How does a nanobody grip a surface where exposed nonpolar groups sit among charges of both signs? Covering the nonpolar parts can be favorable, but any charge or backbone group stripped of water needs a new partner. That is the problem posed by this site on a COG4315 family predicted lipoprotein from Micrococcales.

The target sequence: MEETPAGFTLTTADTELGEVIVDADGNVVYHFDKDTQGADASACAGECATKWPAVPADADVELDGVSGETGTITGVDGEDQLTLNGWPLYYFAGDTEAGMTAGQGLMDVWWVLDPAGEPVH

The starting nanobody: EVQLLESGGGLVQPGGSLRLSCAASGRAVSELDMAWFRQAPGKERELVSEIETDGELYYADSVKGRFTISRDNSKNTLYLQMNSLKPEDTAVYYCNALLFVNLVASDYWGQGTLVTVSS

Modelled complex:
């Protein structure tokens, strides 16, 4: 039996890339340059979505040390995906431990986010 | 280890065509997300086109309808067919490949090939 998550928090953590946005478990979230700000669909489909799972928007989102406006789109799997400032958010499947940033700069289109929700280059 | 070698660049007049090649070794191109990037003098490197392992395609708006990305698994080579070339297409073009196995991402780049579009 699966339970619905109670809530979701974006917070920050210090990394080698500076202070970046993470979820409550310390998992880094990413910006994807191929997305369109404010669009109602993610550009990351198929195999892309396997490597870069969508950050869920299952419940009320709280921001702790993060500025910006949250929103929701329907992700490629039909489930709600969290946005920040109109940009869809992702995890990277290669980040197997909290605080990892192994997705940073991959193919020059994947970037961690600073506390203001801006991609870090 | 994946190695990428670009070829096919050169000097061409506006309206002309070129086909770039990126010969891969170490892994089959069918196992790689592959892309073409370009960098013009004084500008940041930009994504031109991508083909994913599942065949999903991407084109930058500036090249849609003029450029076609493809790959030939039997020759282990990625191509970029560039038609209706413009002076603003002048750049060094780079082949890029992403390998993602066992939750480890490895990012590979070629050394680039120069395309000059000039009257």
């Amino acid at each position: 039996m699966e339970e619905t998550p109670a809530g979701f928090t974006l917070t920050t953590a210090d990394t080698e890339l500076g202070e970046v946005i993470v979820d409550a478990d310390g998992n880094v979230v990413y910006h994807f340059d191929k997305d369109t700000q404010g669009a109602d669909a993610s550009a990351c489909a198929g195999e892309c979505a396997t490597k870069w799972p969508a950050v869920p928007a299952d419940a009320d989102v709280e921001l702790d040390g993060v500025s910006g406006e949250t929103g929701t789109i329907t992700g490629v799997d039909g489930e709600d995906q969290l946005t920040l400032n109109g940009w869809p958010l992702y995890y990277f499947a290669g980040d197997t431990e909290a605080g990892m940033t192994a997705g940073q700069g991959l193919m020059d289109v994947w970037w961690v986010l600073d506390p203001a929700g801006e991609p870090v280059h | 280890e994946v190695q990428l070698l670009e070829s096919g660049g050169g000097l061409v007049q506006p309206g002309g065509s070129l086909r770039l090649s990126c010969a891969a070794s170490g892994r089959a191109v069918s196992e790689l997300d592959m892309a073409w990037f370009r960098q013009a003098p004084g500008k940041e490197r930009e994504l031109v086109s991508e083909i994913e392992t599942d065949g999903e395609l991407y084109y930058a708006d500036s090249v849609k309808g003029r450029f076609t990305i493809s790959r030939d698994n039997s020759k282990n080579t990625l191509y970029l067919q560039m038609n209706s070339l413009k002076p603003e297409d002048t750049a060094v073009y780079y082949c890029n490949a992403l390998l993602f196995v066992n939750l480890v991402a490895s990012d590979y780049w070629g050394q680039g090939t120069l395309v000059t579009v000039s009257s």

Residues are numbered sequentially along each chain, not by an antibody scheme. Every structure and binding outcome here is a prediction, with no experimental measurement behind it. Each round makes substitutions in the baseline, the best design so far, and is compared with it.

How does E50D/N96Y fare against the starting design? It is predicted to fare far better, and becomes the baseline. In the binder's CDR2, the shorter Asp50 keeps the salt bridge to target Lys34 and the contact with target Met107. In CDR3, Asn96 only rests against that methionine, whereas Tyr96 also hydrogen-bonds to its backbone. Binder Thr53 gains a hydrogen bond to target Glu47, while a few packing contacts lapse. Tyrosine's combination of ring and hydroxyl plausibly helps, though neither substitution is tested alone.

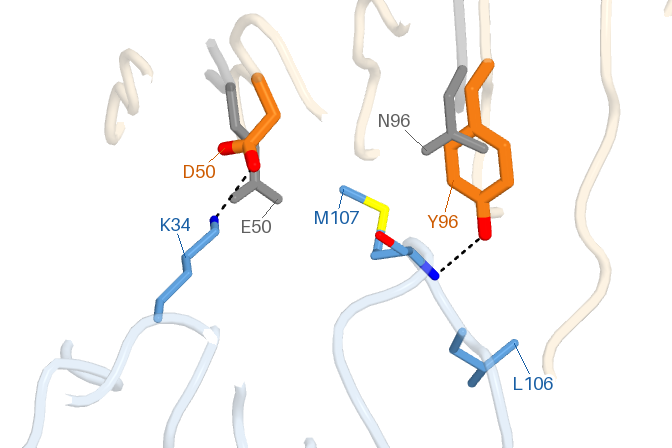
E50D/N96Y beside target Lys34, Leu106 and Met107, with old side chains gray, new ones orange and target residues blue. In every panel, a dashed line is a polar contact in that particular model; some don't hold up in repeat predictions, and the text doesn't count them.

How does D33E/Y58E look for binding? Very poor: the model finds no reliable bound arrangement. In the baseline, CDR1's Asp33 forms a salt bridge with target Lys51, and CDR2's Tyr58 lies against target Lys34. Lengthening the first may misplace its charge, while replacing the second removes an aromatic surface.

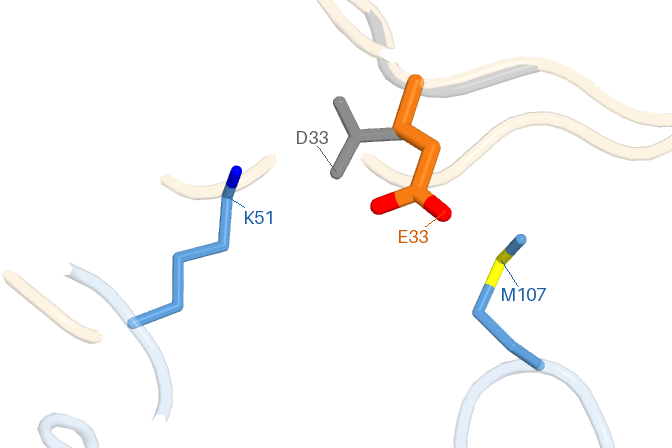
D33E laid onto the earlier design's pose, near target Lys51 and Met107.

Is L103N/D107K a gain, a loss or neutral? A large predicted loss. Leu103 in CDR3 covers target Ala93 and Thr96, but the polar Asn103 holds only Ala93. Binder Lys107 contacts target Leu106 more fully than the aspartate does, yet reverses the charge. Either the lost nonpolar cover or the new charge could be responsible.

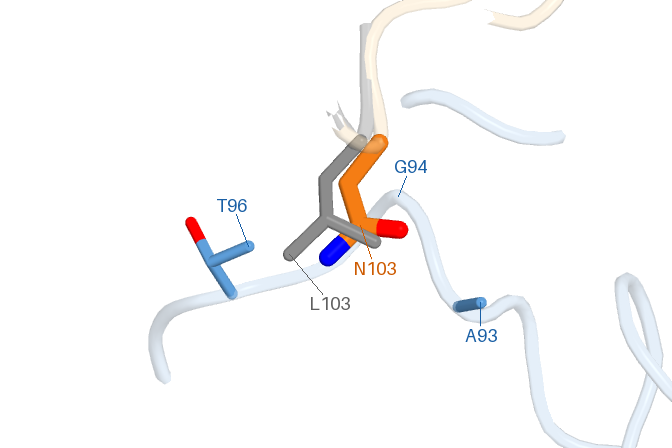
L103N beside target Ala93, Gly94 and Thr96.

How does E52G/Y58W compare with the baseline? It is predicted to bind better, and both substitutions carry forward. Glu52 in CDR2 only grazes target Ala45 and Cys48, and glycine makes no lasting contact. Binder Trp58 lies against target Lys34 as tyrosine does, with a broader ring for the lysine's hydrocarbon stem. A close approach between binder Asp54 and target Glu47, both negative, also disappears, which may contribute.

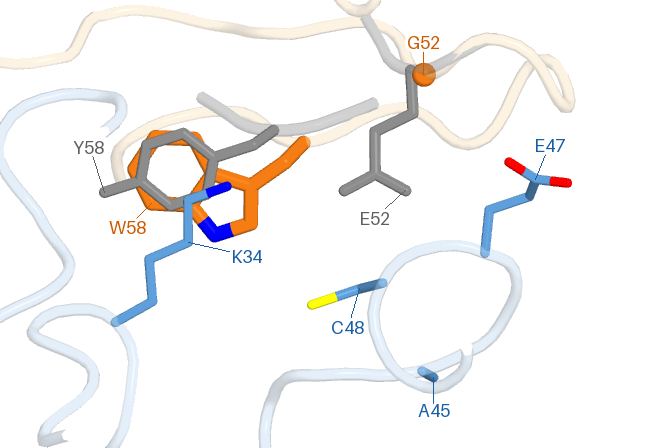
E52G/Y58W with target Lys34, Ala45, Glu47 and Cys48.

What is the outlook for D54R/Y96F? Poor, with predicted binding falling sharply. Asp54 in CDR2 hydrogen-bonds to the backbone of target Glu47, while arginine, despite its complementary charge, hardly reaches that residue. Binder Phe96 still touches target Met107 but has no hydroxyl, and the backbone hydrogen bond goes. Binder Asp33 and Glu56 also end up near the like charge of Glu47, and CDR3 loses contacts with target Ala93, Gly94 and Thr96.

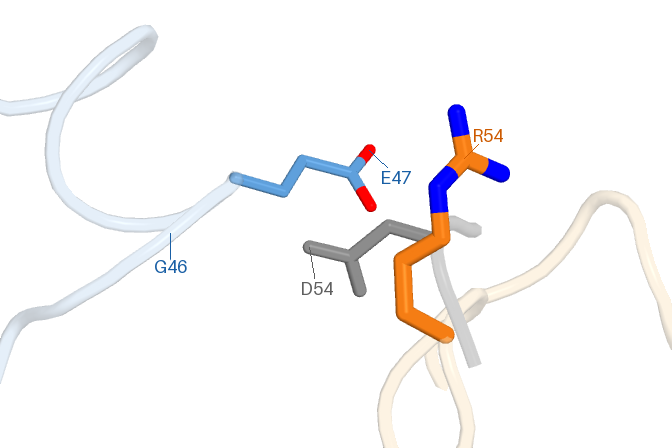
D54R near target Gly46 and Glu47.

Which label fits A35L/F100Y: gain, loss or neutral? A large computed loss, with no trustworthy docking. Ala35 in CDR1 just brushes target Met107, and leucine may be too bulky there. Phe100 in CDR3 nestles among target Lys51, Phe92, Ala93 and Gly94, where an added hydroxyl may be hard to accommodate.

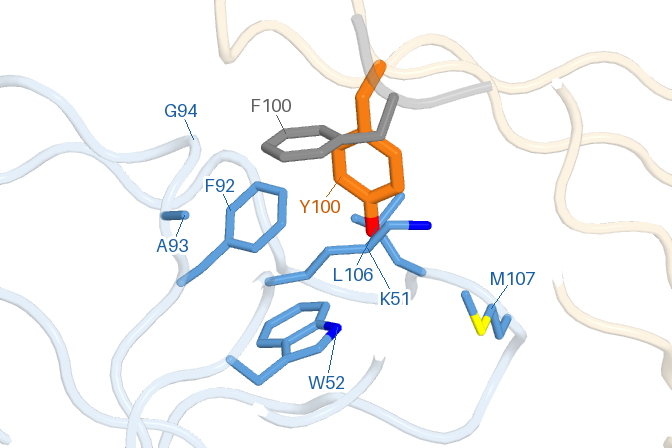
F100Y among target residues including Lys51, Phe92, Ala93 and Gly94.

How does D33E/Y96E fare? Far worse in the prediction, which yields no convincing complex. The binder's salt-bridge partner for target Lys51 is lengthened, and its Tyr96 gives way to a carboxylate. Glutamate offers no ring to cover target Met107 and would probably be costly to bury beside it.

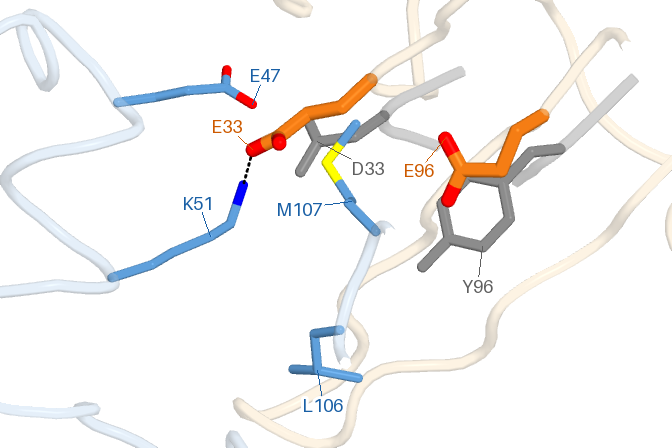
D33E/Y96E with target Glu47, Lys51, Leu106 and Met107.

How does D50E/W58Y/Y96N look? Poor; modelled binding deteriorates greatly. These reversions undo everything carried forward except Gly52. Binder Glu50 and Tyr58 still engage target Lys34, but Asn96 scarcely touches target Met107, and framework Phe37 loses it too. New contacts to that methionine from binder Asp33 and Asp107 apparently do not compensate.

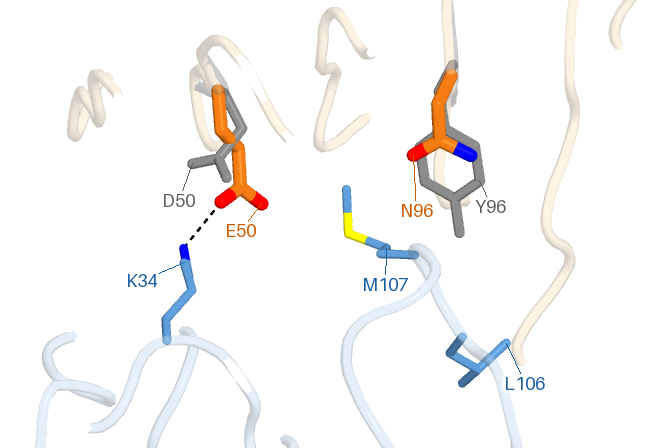
D50E/Y96N beside target Lys34, Leu106 and Met107.

Does D33V/D50E/Y96F count as a gain, a loss or neutral? A heavy predicted loss, without a dependable binding mode. Binder Val33 cannot form a salt bridge with target Lys51, Phe96 lacks the hydroxyl that probably bonds to target Met107, and Glu50 lengthens the partner of target Lys34. Three polar attachments are altered at once, so the blame cannot be divided.

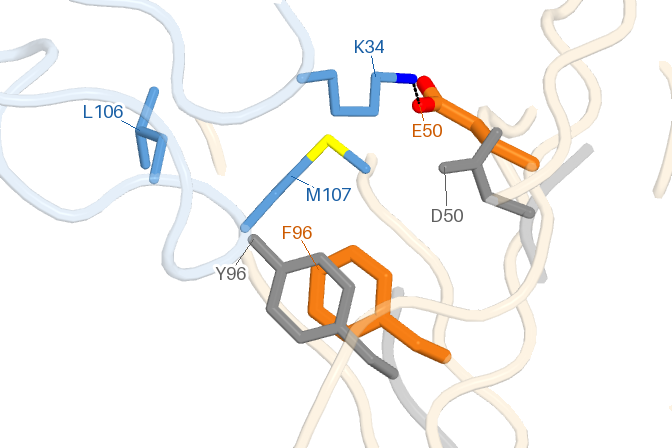
D50E/Y96F near target Lys34, Leu106 and Met107.

How does D50Y/F100M/L103W measure up to the baseline? It is predicted to fare much worse, and its placement is uncertain. Binder Tyr50 gives up the charge that pairs with target Lys34. In CDR3, a flexible methionine replaces the flat ring and a bulky tryptophan replaces leucine, which may spoil the fit around target Ala93.

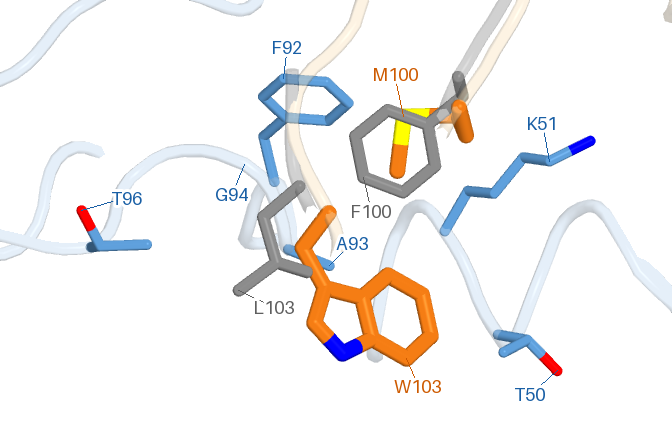
F100M/L103W with target Lys51, Phe92, Ala93, Gly94 and Thr96.

What are the prospects for Y96I/F100Y? Poor; predicted binding weakens. Binder Ile96 touches target Met107 without the hydrogen bond, although binder Asp107 picks one up to that backbone. Binder Tyr100 retains target Lys51 and Phe92 but loses Ala93 and Gly94, suggesting that even one hydroxyl changes how the ring sits. The binder's Asp50 and Leu103 each lose a contact as well.

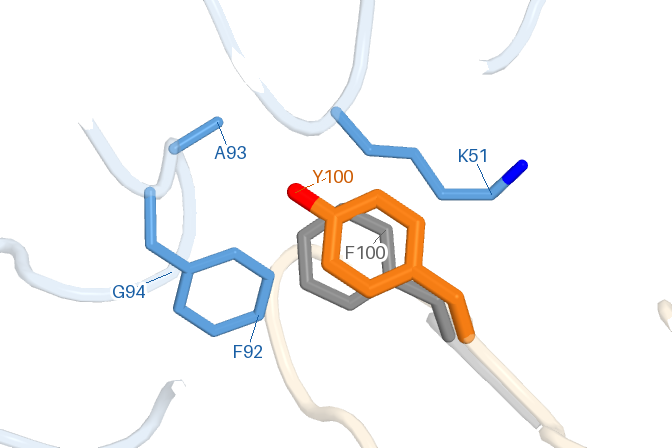
F100Y against target Lys51, Phe92, Ala93 and Gly94.

Gain, loss or neutral for W58Y/L103N? A large loss, as modelled. Binder Tyr58 still rests on target Lys34, but Asn103 only skims target Ala93, Gly94 and Thr96, and binder Ala105 slips off target Leu106. This second setback involving Asn103 suggests that the patch prefers leucine's nonpolar surface.

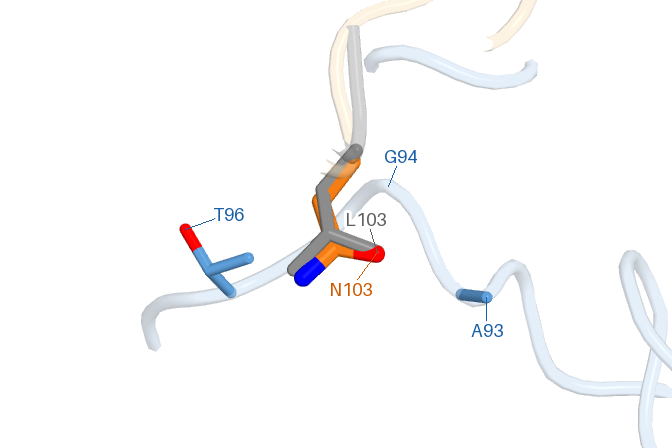
L103N next to target Ala93, Gly94 and Thr96.

How does D50E/W58Y/F100L fare? Far worse by prediction, with no credible docked structure. Both binder partners of target Lys34 revert to their starting forms, and CDR3 loses the ring that meets target Lys51 and Phe92. Those reversions still dock in round 8, so Leu100 is a suspect, though the backgrounds differ.

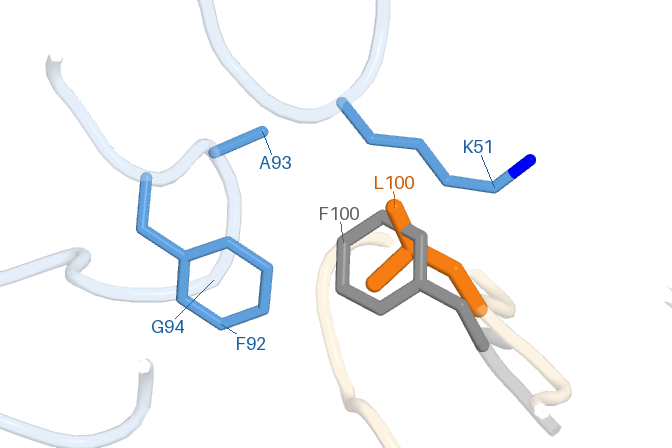
F100L beside target Lys51, Phe92, Ala93 and Gly94.

How does D54L/L103I look for binding? Poor, with a steep computed decline. Binder Leu54 touches target Glu47 but loses the backbone hydrogen bond. Binder Ile103 contacts target Gly94 and Thr96 rather than Ala93 and Thr96, and nearby Phe100 loses Ala93 and Gly94. Side-chain shape may therefore matter here as well as hydrophobicity.

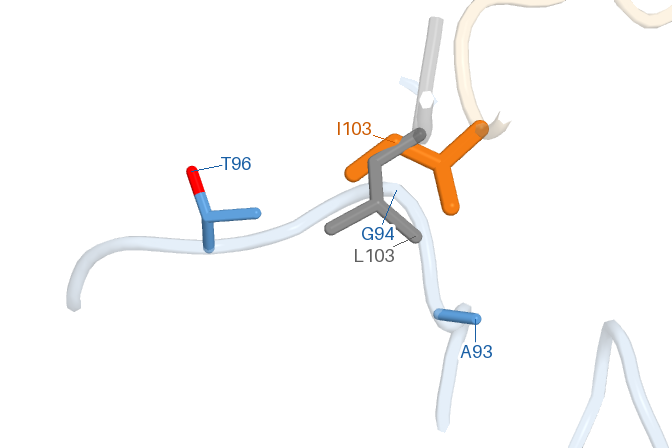
L103I near target Ala93, Gly94 and Thr96.

Is G52E/D54Q/D107E a gain, a loss or neutral? A predicted gain, and it becomes the baseline. Neutral Gln54 in CDR2 retains a backbone-mediated hydrogen bond with target Glu47. The longer Glu107 in CDR3 settles against target Leu106 and hydrogen-bonds to the backbone of target Met107, a methionine that binder Leu47 now touches and Leu98 leaves. The restored binder Glu52 contacts Glu47, but both it and binder Asp33 lie near that like charge, so the contacts explain the gain only partly.

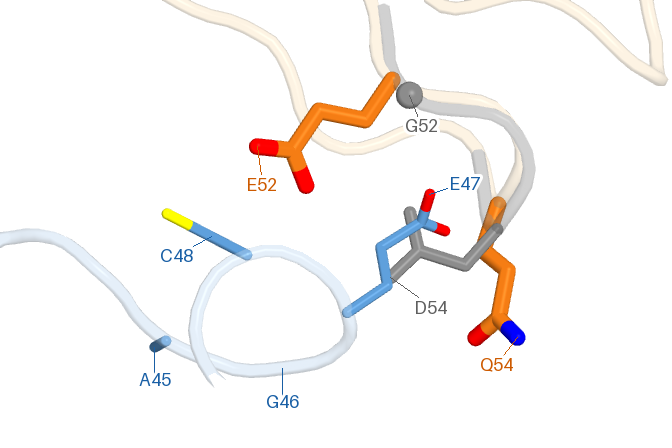
G52E/D54Q with target Ala45, Gly46, Glu47 and Cys48.

How does Q54N/F100S compare? It is predicted to fare far worse, and no bound geometry can be trusted. Binder Asn54 shortens the amide beside target Glu47. Ser100 is the more drastic change chemically, leaving little to fill the space by target Lys51, Phe92, Ala93 and Gly94.

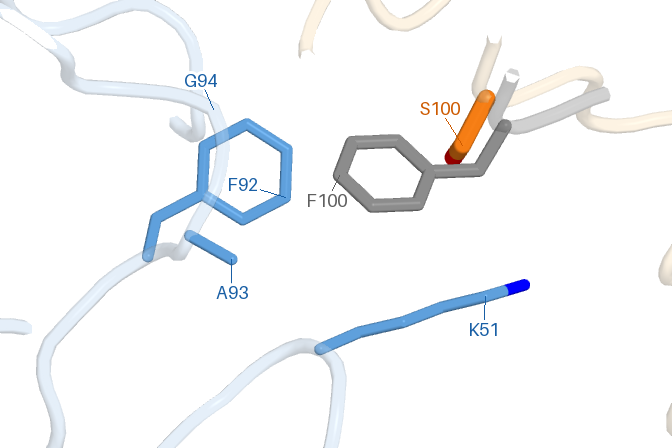
F100S with target Lys51, Phe92, Ala93 and Gly94.

What is the outlook for E52H/L103A? Poor; computed binding declines. Binder His52 removes a like-charge pairing but also loses the contact with target Glu47, only grazing target Lys34. Binder Ala103 seems too short to cover target Ala93 and Thr96, and framework Leu47 comes away from target Met107.

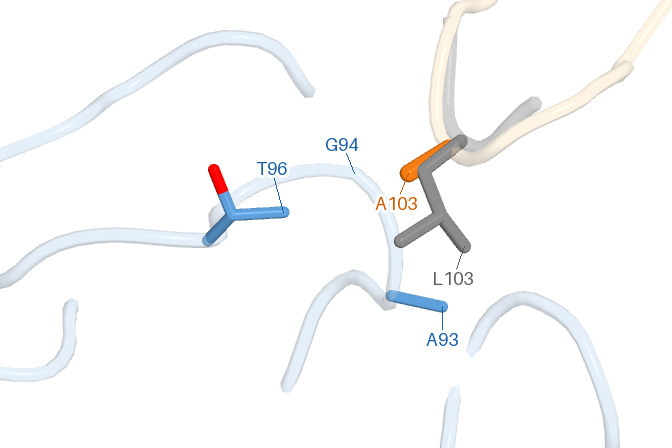
L103A near target Ala93, Gly94 and Thr96.

Which label suits W58A/L98R? A large predicted loss, with no reliable complex. Binder Ala58 removes the ring beside target Lys34. Leu98 in CDR3 only lightly touches target Leu106, but arginine would bring a long, charged group into nonpolar surroundings, which may be costly.

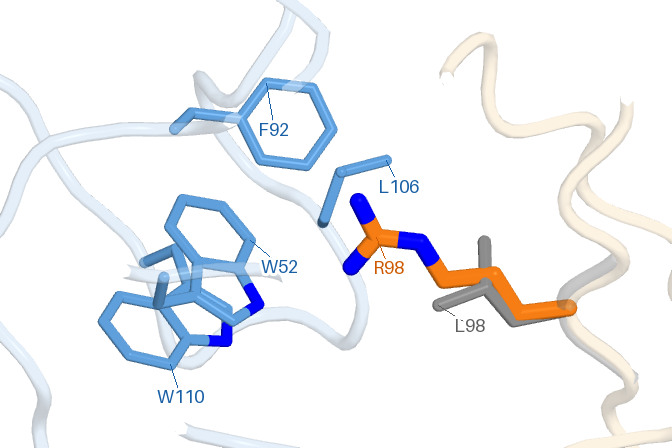
L98R laid onto the earlier design's pose, near target Trp52, Phe92, Leu106 and Trp110.

Which design comes out best overall? The baseline from round 15, which carries E50D/D54Q/Y58W/N96Y/D107E relative to the start. It has a confidently modelled interface and is predicted to bind far better than the starting nanobody.

Its sequence: EVQLLESGGGLVQPGGSLRLSCAASGRAVSELDMAWFRQAPGKERELVSDIETQGELWYADSVKGRFTISRDNSKNTLYLQMNSLKPEDTAVYYCYALLFVNLVASEYWGQGTLVTVSS

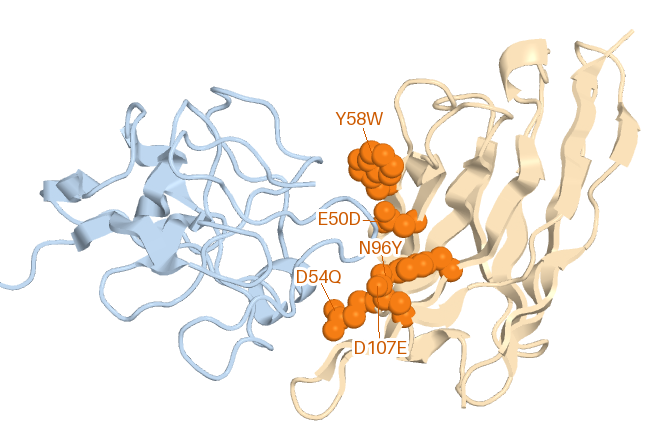
The whole final complex, with the target pale blue, the binder pale orange and side chains that differ from the start as orange spheres.

So what does this target want from a binder? Substitutions always come in groups here, so individual preferences are inferences. The predictions favor covering target Leu106 and Met107 while hydrogen-bonding to the methionine's backbone, as binder Tyr96 and Glu107 do, with packing support from Phe37, Leu47 and Ala105. Around target Phe92 to Thr96, they favor a plain aromatic ring at binder position 100 and leucine at 103.

For the target's charges, the predictions favor short acids, with binder Asp33 facing Lys51 and Asp50 facing Lys34. They also favor a broad ring, binder Trp58, against Lys34, and the best design keeps framework Arg45 paired with target Asp108. At target Glu47, hydrogen bonds from binder Thr53 and Gln54 appear more useful than simply offering an opposite charge.

The predictions argue against removing those salt bridges, losing the ring or hydroxyl at binder position 96, or putting arginine or leucine at 54. Bulk at 35 and charge at 98 are suspect on thinner evidence. Every variant that replaces binder Phe100 or Leu103, even with a close chemical relative, is predicted to bind worse.